# Nanobody variants against a YmaF family protein

The target was a YmaF family protein from Eubacteriales.

Target sequence: MYHTHHYSGYTTVTDGHSHRYDGETSAAQTGVPHIHYIVGYTDFADGHRHYYAMQTSPNYQVPGGHIHFISGPTYITEQHYHLMKDKTSVD

Starting nanobody, numbered sequentially along the chain: EVQVVESGGGLVQPGGSLRLSCAASGFTSSGAAIVYGWYRQAPGNQHERVAIEDPAGNTAYPDSVKGRFTISRDNAKNTGYLQMNSLKSEDTAVYYCATAGMDDLLPVEEYWGQGTQVTVSS

This is the structural model for those sequences.
């Protein structure tokens, strides 16, 4: 059985602005140690957006199921990047 | 704890070159530095971003150093580099390395070194 998680949040502030992002992770097999991938674009802010692509942390047990941590940089656009720090929905 | 240490600064004549190194350590076996950035600060000025590189190898440089400075890295050593050519007196500053990485056990942060002085004078 395969599952996904939802994620949403804001990047860190760089050059006086941040970006909102949201999406759904790649699918991974339920019931075994696993990771997911996220890929997408942030929303527009300050006239641009950033591409991101990274893997999540391994599954972390919480009440009601498990989550994954999202941590890492966006790709460079307009001569800067932002950091993403978040956790996924519980599955 | 993640530590970042710069080296390679010094005194150089105008037109000269220096290569700065940025050694990152303290990530767990599941972590690594995945972004390197070089910043500089002269007395009385704000930090200026002079080179950044993302995990895909995209780079960005401000016009003040473009064509003269080159960022690179060696992922096997968790080390970033800044090659500085055709140095000018206005490049005189303390140069800082910042890195960001992924690690299952550590927070997402930019980790900064203590800085290394670069002085360009005749």
């Amino acid at each position: 059985m395969y599952h996904t998680h939802h994620y949403s949040g804001y990047t860190t502030v760089t050059d006086g602005h941040s970006h909102r992002y949201d999406g759904e992770t790649s699918a991974a097999q339920t019931g075994v140690p696993h990771i997911h991938y996220i890929v997408g674009y942030t929303d527009f802010a300050d006239g641009h957006r950033h591409y991101y692509a990274m893997q999540t942390s391994p599954n972390y047990q919480v009440p009601g199921g498990h989550i994954h941590f999202i941590s890492g940089p966006t790709y460079i656009t307009e001569q800067h990047y932002h950091l993403m720090k978040d956790k996924t929905s519980v599955d | 704890e993640v530590q970042v240490v710069e080296s390679g600064g010094g005194l150089v004549q105008p037109g000269g070159s220096l290569r700065l190194s940025c050694a990152a350590s303290g990530f767990t076996s599941s972590g690594a530095a995945i972004v390197y950035g070089w910043y500089r600060q002269a007395p009385g000025n704000q930090h200026e971003r002079v080179a950044i590189e993302d995990p895909a190898g995209n780079t960005a440089y401000p016009d003040s150093v473009k064509g003269r400075f080159t960022i690179s890295r060696d992922n096997a050593k968790n080390t970033g580099y800044l090659q500085m050519n055709s140095l000018k007196s206005e490049d005189t500053a303390v140069y800082y390395c910042a890195t960001a990485g992924m690690d299952d056990l550590l927070p997402v942060e930019e980790y900064w070194g203590q800085g290394t002085q670069v002085t360009v004078s005749s």

All structures and binding outcomes here were computed, not measured.

## Candidate 1: L106I

The first mutation swapped leucine for its isomer isoleucine in the binder's CDR3 loop, where L106 made no lasting contact with the target. The L106I variant brought no real gain or loss in predicted binding.

I106 did not engage the target either, which probably explained why the change mattered so little. The starting design remained the current lead.

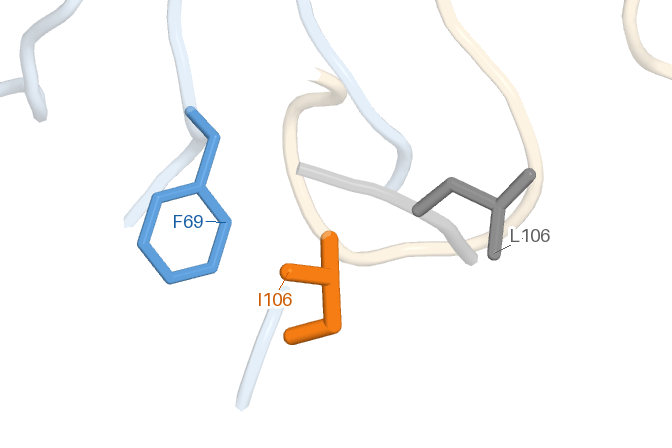
L106I near target F69, with the old binder overlaid on the new pose, the old side chain in gray, the new one in orange and the target in blue. Dashes in these pictures mark polar contacts in a single prediction; the description keeps to bonds found in a majority of the models.

## Candidate 2: D54I

In CDR2, D54 rested against target Y75 and I76 and hydrogen-bonded to the I76 backbone. With isoleucine in its place, predicted binding went down.

The variant could not be placed reliably on the target, so its contacts were unknown. An isoleucine side chain cannot form that hydrogen bond, a plausible reason for the loss. D54 stayed.

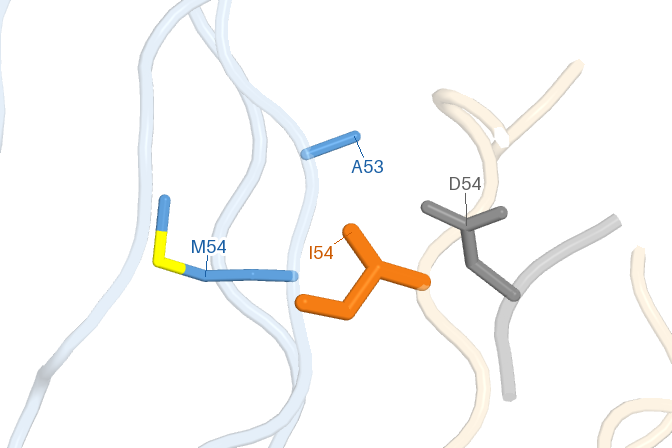
D54I with target A53 and M54, the old binder overlaid on the new pose.

## Candidate 3: G101A and D104P

Both mutations fell in CDR3, where G101 had no stable partner and D104 lay against target P58. As far as binding the target went, the pair was predicted to be beneficial, and it became the current lead.

A101 grazed target S71 and P73, while P104 settled on target S57. Binder M102 gained contact with target M54, and binder P55 lost target P73. Both substitutions restrict backbone motion and may have steadied the loop, though this candidate could not separate their effects.

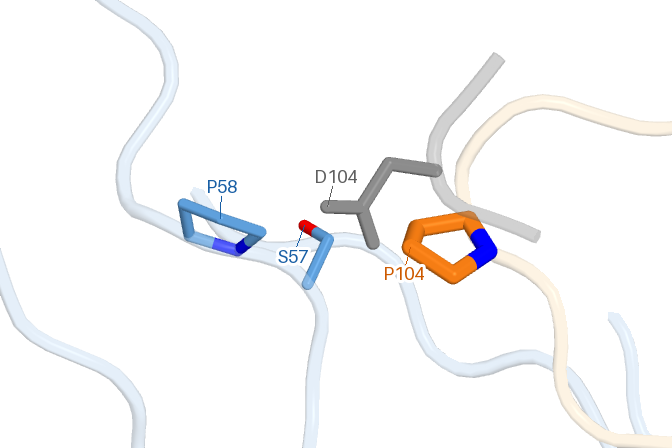
D104P beside target S57 and P58.

## Candidate 4: L106I

In the altered CDR3, L106 brushed target S71. Once this binder carried L106I, its predicted affinity rose sharply, making it the current lead.

The backbone of I106 hydrogen-bonded to target S71. Binder L105 also met target P58, while P104 left target S57. Isoleucine branches close to the backbone and favors extended conformations, which may have aligned the loop for the new bond. The same swap had been neutral earlier, so its benefit apparently depended on A101, P104 or both.

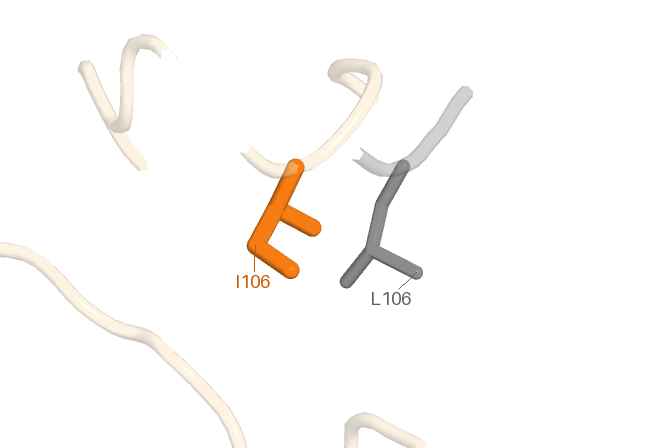
L106I, with no target residue near enough to be drawn.

## Candidate 5: V35Y and D54S

V35 in CDR1 sat against target P73 and Y81, while binder D54 touched target Y75 and bonded to the I76 backbone. When V35Y and D54S went into the binder, modelled affinity fell steeply, and neither was kept.

No trustworthy binding pose emerged. Tyrosine may have been too bulky, or serine too short to reach the target backbone, and either could have caused the loss.

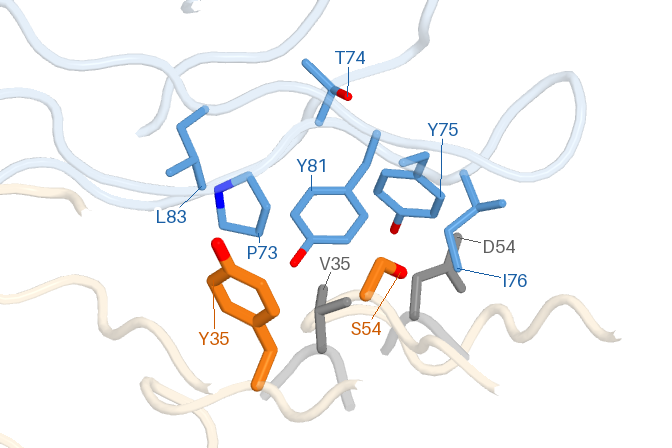
D54S and V35Y with target P73, T74, Y75, I76, Y81 and L83.

## Candidate 6: A101G

This mutation restored glycine in CDR3, where A101 lightly touched target S71, G72 and P73. The A101G variant was one to drop, as it was predicted to bind worse.

G101 kept the same faint contacts, but binder L105 lost target P58 and P104 returned to target S57. Alanine thus seemed to contribute by shaping the loop more than by touching the target.

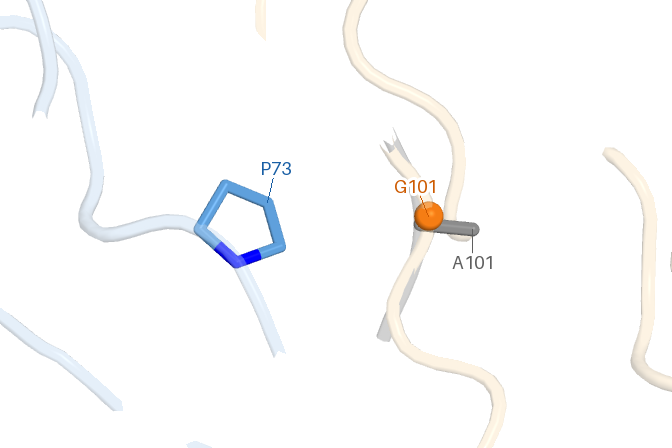
A101G next to target P73.

## Candidate 7: M102A

The CDR3 residue M102 nestled against target M54, P73 and Y75. On trimming it to alanine, computed binding went down, so methionine stayed.

A102 only skimmed target M54, S71, G72 and P73. Binder I52, A100 and L105 also lost their packing against target Y81, P73 and P58, respectively. A lone methyl group probably could not cover the hydrophobic patch that the long, flexible methionine reached.

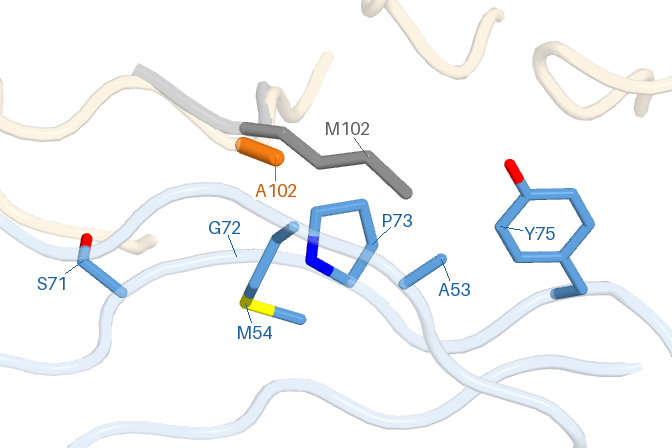
M102A among target residues including M54, S71, P73 and Y75.

## Candidate 8: V35Y and V108L

Binder V35 leaned on target P73 and Y81. In CDR3, V108 contacted target S71, G72, L83 and K85, with its backbone hydrogen-bonded to S71. For predicted binding, enlarging both valines was strongly detrimental, and the pair was discarded.

Y35 kept the old partners and added a hydrogen bond to the target T74 backbone. L108 kept its packing, but its backbone bond switched to target K85, and binder I106 lost its own bond to S71. The extra bulk may have pushed CDR3 out of position, though neither mutation could be blamed alone.

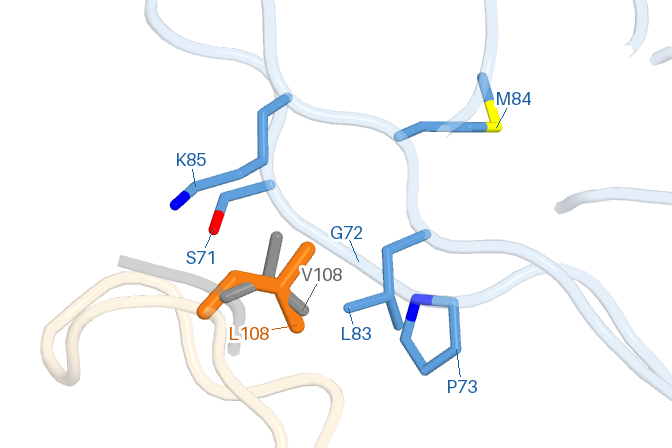
V108L with target residues including S71, G72, L83 and K85.

## Candidate 9: M102D and L105V

Within CDR3, M102 covered target M54, P73 and Y75, and L105 touched target P58. With the binder carrying M102D and L105V, its expected affinity fell a long way. The current lead was unchanged.

D102 rested only on target S71, V105 had no lasting contact, and the bond from binder I106 to target S71 disappeared. Placing a charge at a hydrophobic patch was a likely cost, but shortening L105 may have contributed too.

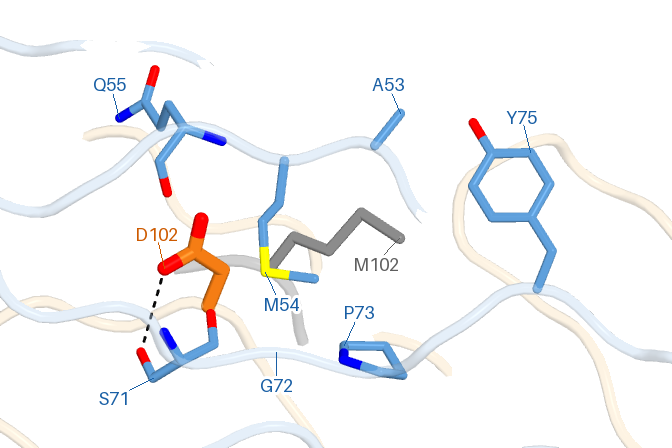
M102D with target residues including M54, S71, P73 and Y75.

## Candidate 10: E109D

E109 in CDR3 made only glancing contact with target L83. When E109D went into the binder, predicted affinity held, and the mutation was not carried forward.

D109 grazed the same residue, while binder P104 picked up target T56 and S57. Keeping the charge and shortening the side chain probably changed little at such a peripheral position.

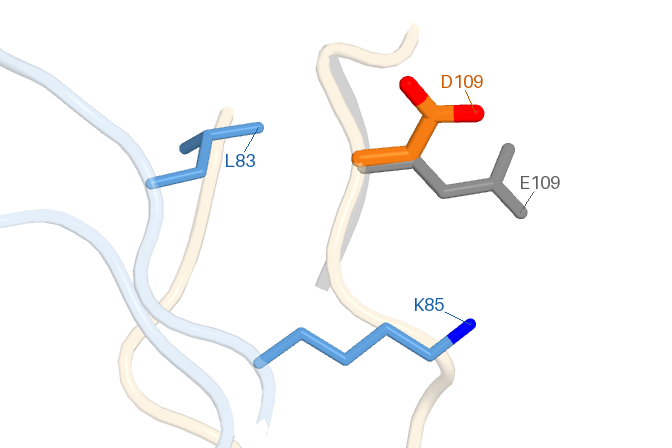
E109D near target L83 and K85.

## Candidate 11: V108A

Binder V108 lay against target S71, G72, L83 and K85, and its backbone bonded to S71. The V108A variant was a keeper: it was predicted to bind better and became the current lead.

A108 retained the packing and hydrogen bond at target S71 but gave up the rest. Binder P104 gained target T56 and S57, while A100 and L105 lost target P73 and P58, respectively. The backbone bond seemed to matter more than side-chain coverage, and a smaller residue may have let the loop sit more comfortably.

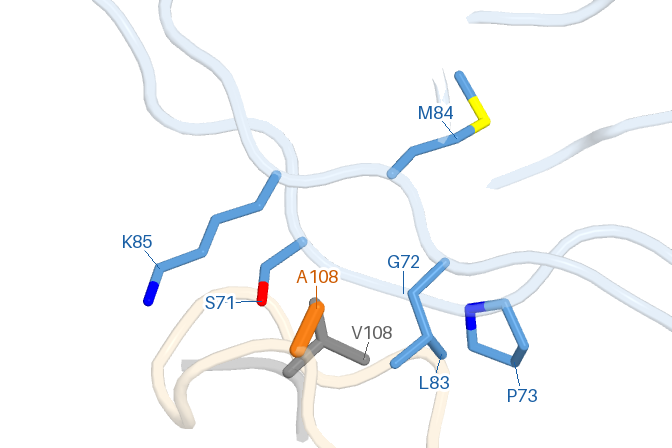
V108A with target residues including S71, G72, L83 and K85.

## Candidate 12: E53F

E53 in CDR2 just reached target I76. With phenylalanine there, modelled binding went down, and the mutation was dropped.

F53 still only brushed I76, and binder N58 gained contact with that same target residue. These contacts did not explain the decline.

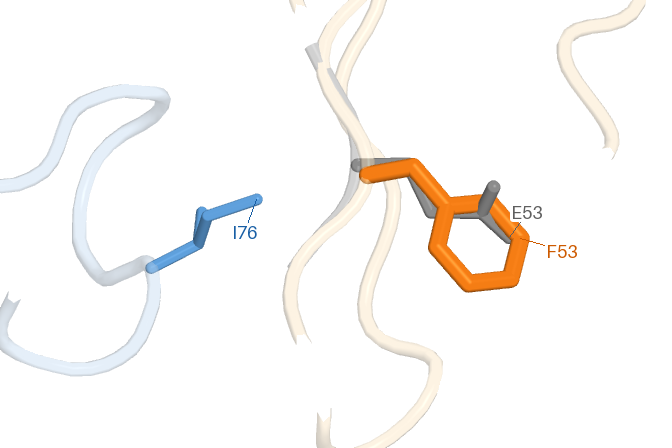
E53F beside target I76.

## Candidate 13: A56V and D103E

A56 in CDR2 sat on target Y75, and D103 in CDR3 grazed target S71. As far as predicted binding went, enlarging both was detrimental, so neither change was kept.

V56 stayed on Y75, E103 formed a backbone-to-backbone hydrogen bond with S71, and binder A100 regained target P73. The added contacts gave no clue to the loss or to which mutation caused it.

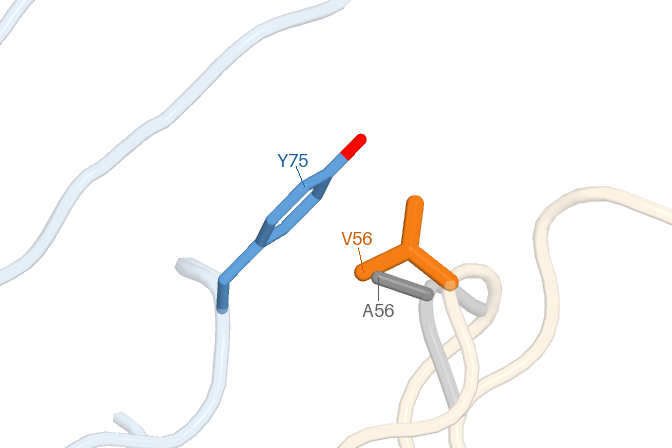
A56V against target Y75.

## Candidate 14: P107A

P107 in CDR3 lightly touched target S71 and K85. When the binder carried P107A, its computed affinity held steady, leaving the current lead in place.

A107 made the same light contacts. The proline ring appeared unnecessary here, whether for packing or for holding the loop's shape.

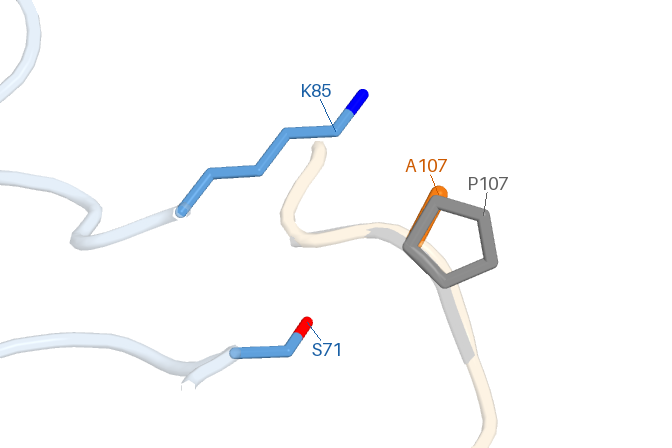
P107A near target S71 and K85.

## Candidate 15: M102D

This time aspartate alone replaced binder M102, which had lain across target M54, P73 and Y75. With M102D in the binder, predicted affinity fell sharply, and methionine was retained.

Of those partners, D102 kept only M54. Binder V35 lost target P73, and gains elsewhere, such as binder P55 on P73, did not compensate. Together with M102A, this suggested that the patch needed a sizeable nonpolar side chain. Aspartate probably added the cost of stripping water from a charge.

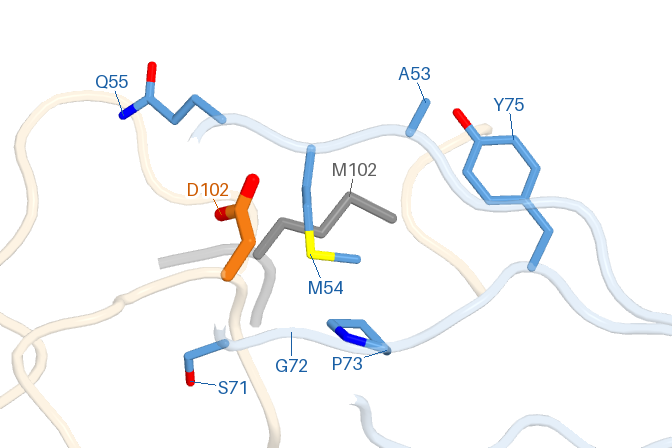
M102D among target residues including M54, P73 and Y75.

## Candidate 16: E53I

Isoleucine replaced binder E53, which skimmed target I76. The E53I variant showed neither gain nor loss in expected binding and was not adopted.

I53 touched I76 just as faintly, and binder A100 gained target P73. The negative charge therefore seemed dispensable, hinting that the earlier trouble with phenylalanine came from its size or shape.

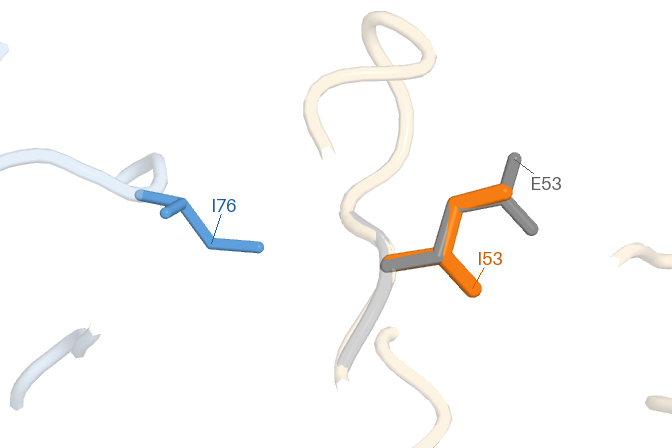
E53I beside target I76.

## Candidate 17: A60H

The small CDR2 residue A60 was tucked against target Q79. On changing it to histidine, predicted binding went far down, so alanine stayed.

The variant had no dependable pose from which to read contacts. One plausible explanation was that a ring could not fit where a methyl group had, especially with binder R49 and Y61 also hydrogen-bonded to target Q79.

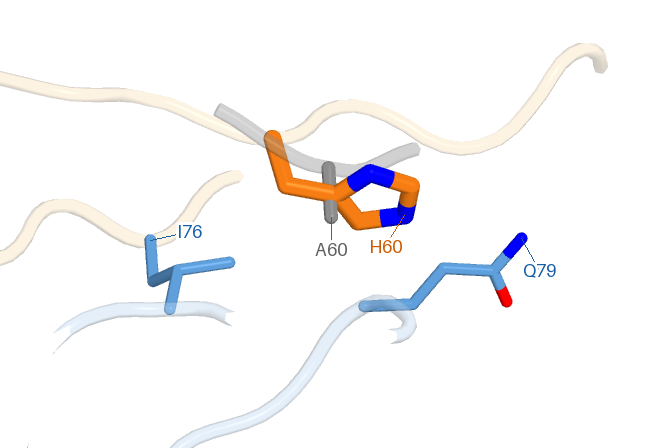
A60H with target I76 and Q79.

## Candidate 18: A108P

Binder A108 touched target S71 and hydrogen-bonded to it through its backbone. For modelled binding, proline at this position was severely detrimental, and it was rejected.

P108 contacted target S71 and K85, but the hydrogen bond was gone. Proline has no backbone NH to donate, which likely accounted for the loss, perhaps along with the constraint its ring placed on the loop.

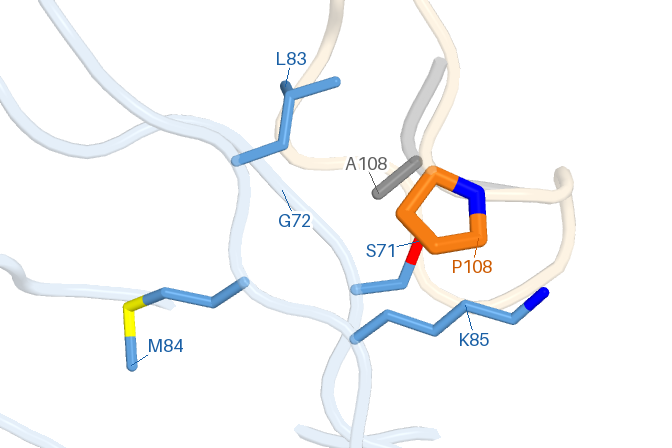
A108P with target residues including S71, L83 and K85.

## Candidate 19: V35I and D103G

Binder V35 pressed against target P73 and Y81, while D103 brushed target S71. Once the binder carried V35I and D103G, its predicted affinity fell heavily, and the current lead stood.

Both new residues kept the old contacts, and binder A100 gained target P73 and Y81, so the contacts did not account for the result. Crowding by isoleucine and loosening of CDR3 by glycine were both possible, but neither was tested alone.

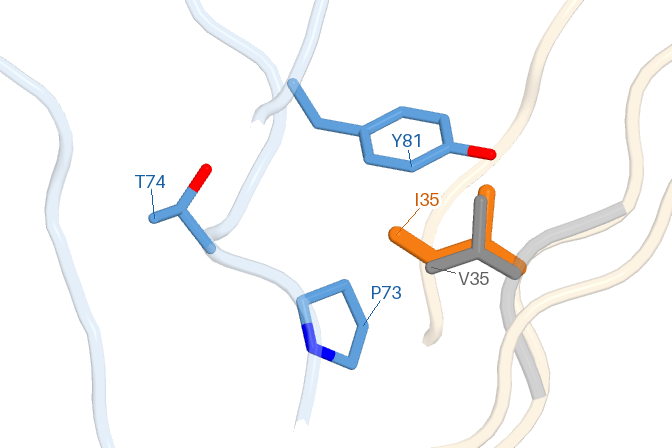
V35I with target P73, T74 and Y81.

## The best design

Candidate 11 was the best overall. It carried G101A, D104P, L106I and V108A, all in CDR3, and was predicted to bind far better than the starting design, with a confidently modelled interface.

Final sequence: EVQVVESGGGLVQPGGSLRLSCAASGFTSSGAAIVYGWYRQAPGNQHERVAIEDPAGNTAYPDSVKGRFTISRDNAKNTGYLQMNSLKSEDTAVYYCATAAMDPLIPAEEYWGQGTQVTVSS

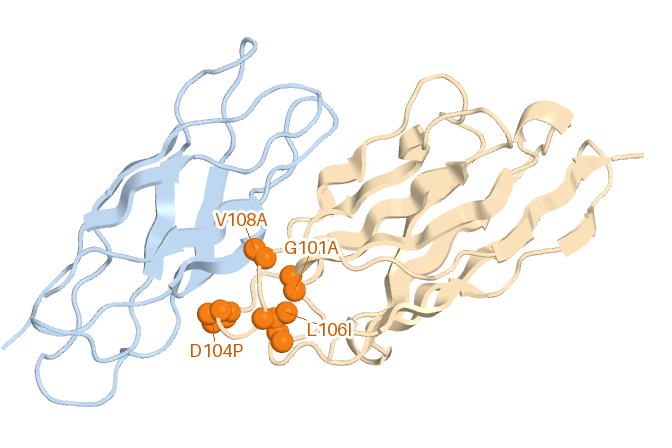
The final complex, with the target in pale blue, the binder in pale orange and the side chains that differ from the start as orange spheres.

## What this target wants from a binder

In CDR3, the predictions favored a long hydrophobic side chain at binder position 102, with methionine covering target M54, P73 and Y75. They also favored backbone hydrogen bonds from I106 and A108 to target S71. Loop shape appeared to support those bonds: alanine beat glycine at 101 and valine at 108, and isoleucine helped at 106 only once A101 and P104 were present. P104 lay on target T56 and S57, although its own contribution was never isolated.

Outside that loop, the predictions favored a hydrogen-bonding aspartate at binder position 54, facing the target I76 backbone, and a small alanine at 60, against target Q79. Compact V35 on target P73 and Y81 looked the safest choice, though larger residues were tried only alongside other mutations.

The rest of the modelled interface included a salt bridge from binder R49 to target D15, hydrogen bonds from R49 and Y61 to target Q79 and from E110 to target Y81, and I52 against target I76 and H80. None of these was varied. Binder A56, on target Y75, was changed only as part of a pair.

The predictions argued against a short or acidic residue at binder position 102, proline at 108, isoleucine at 54, histidine at 60 and phenylalanine at 53. E53I, P107A and E109D were tolerated without benefit. Extra contacts alone were a poor guide, as several candidates gained them and were still predicted to bind worse.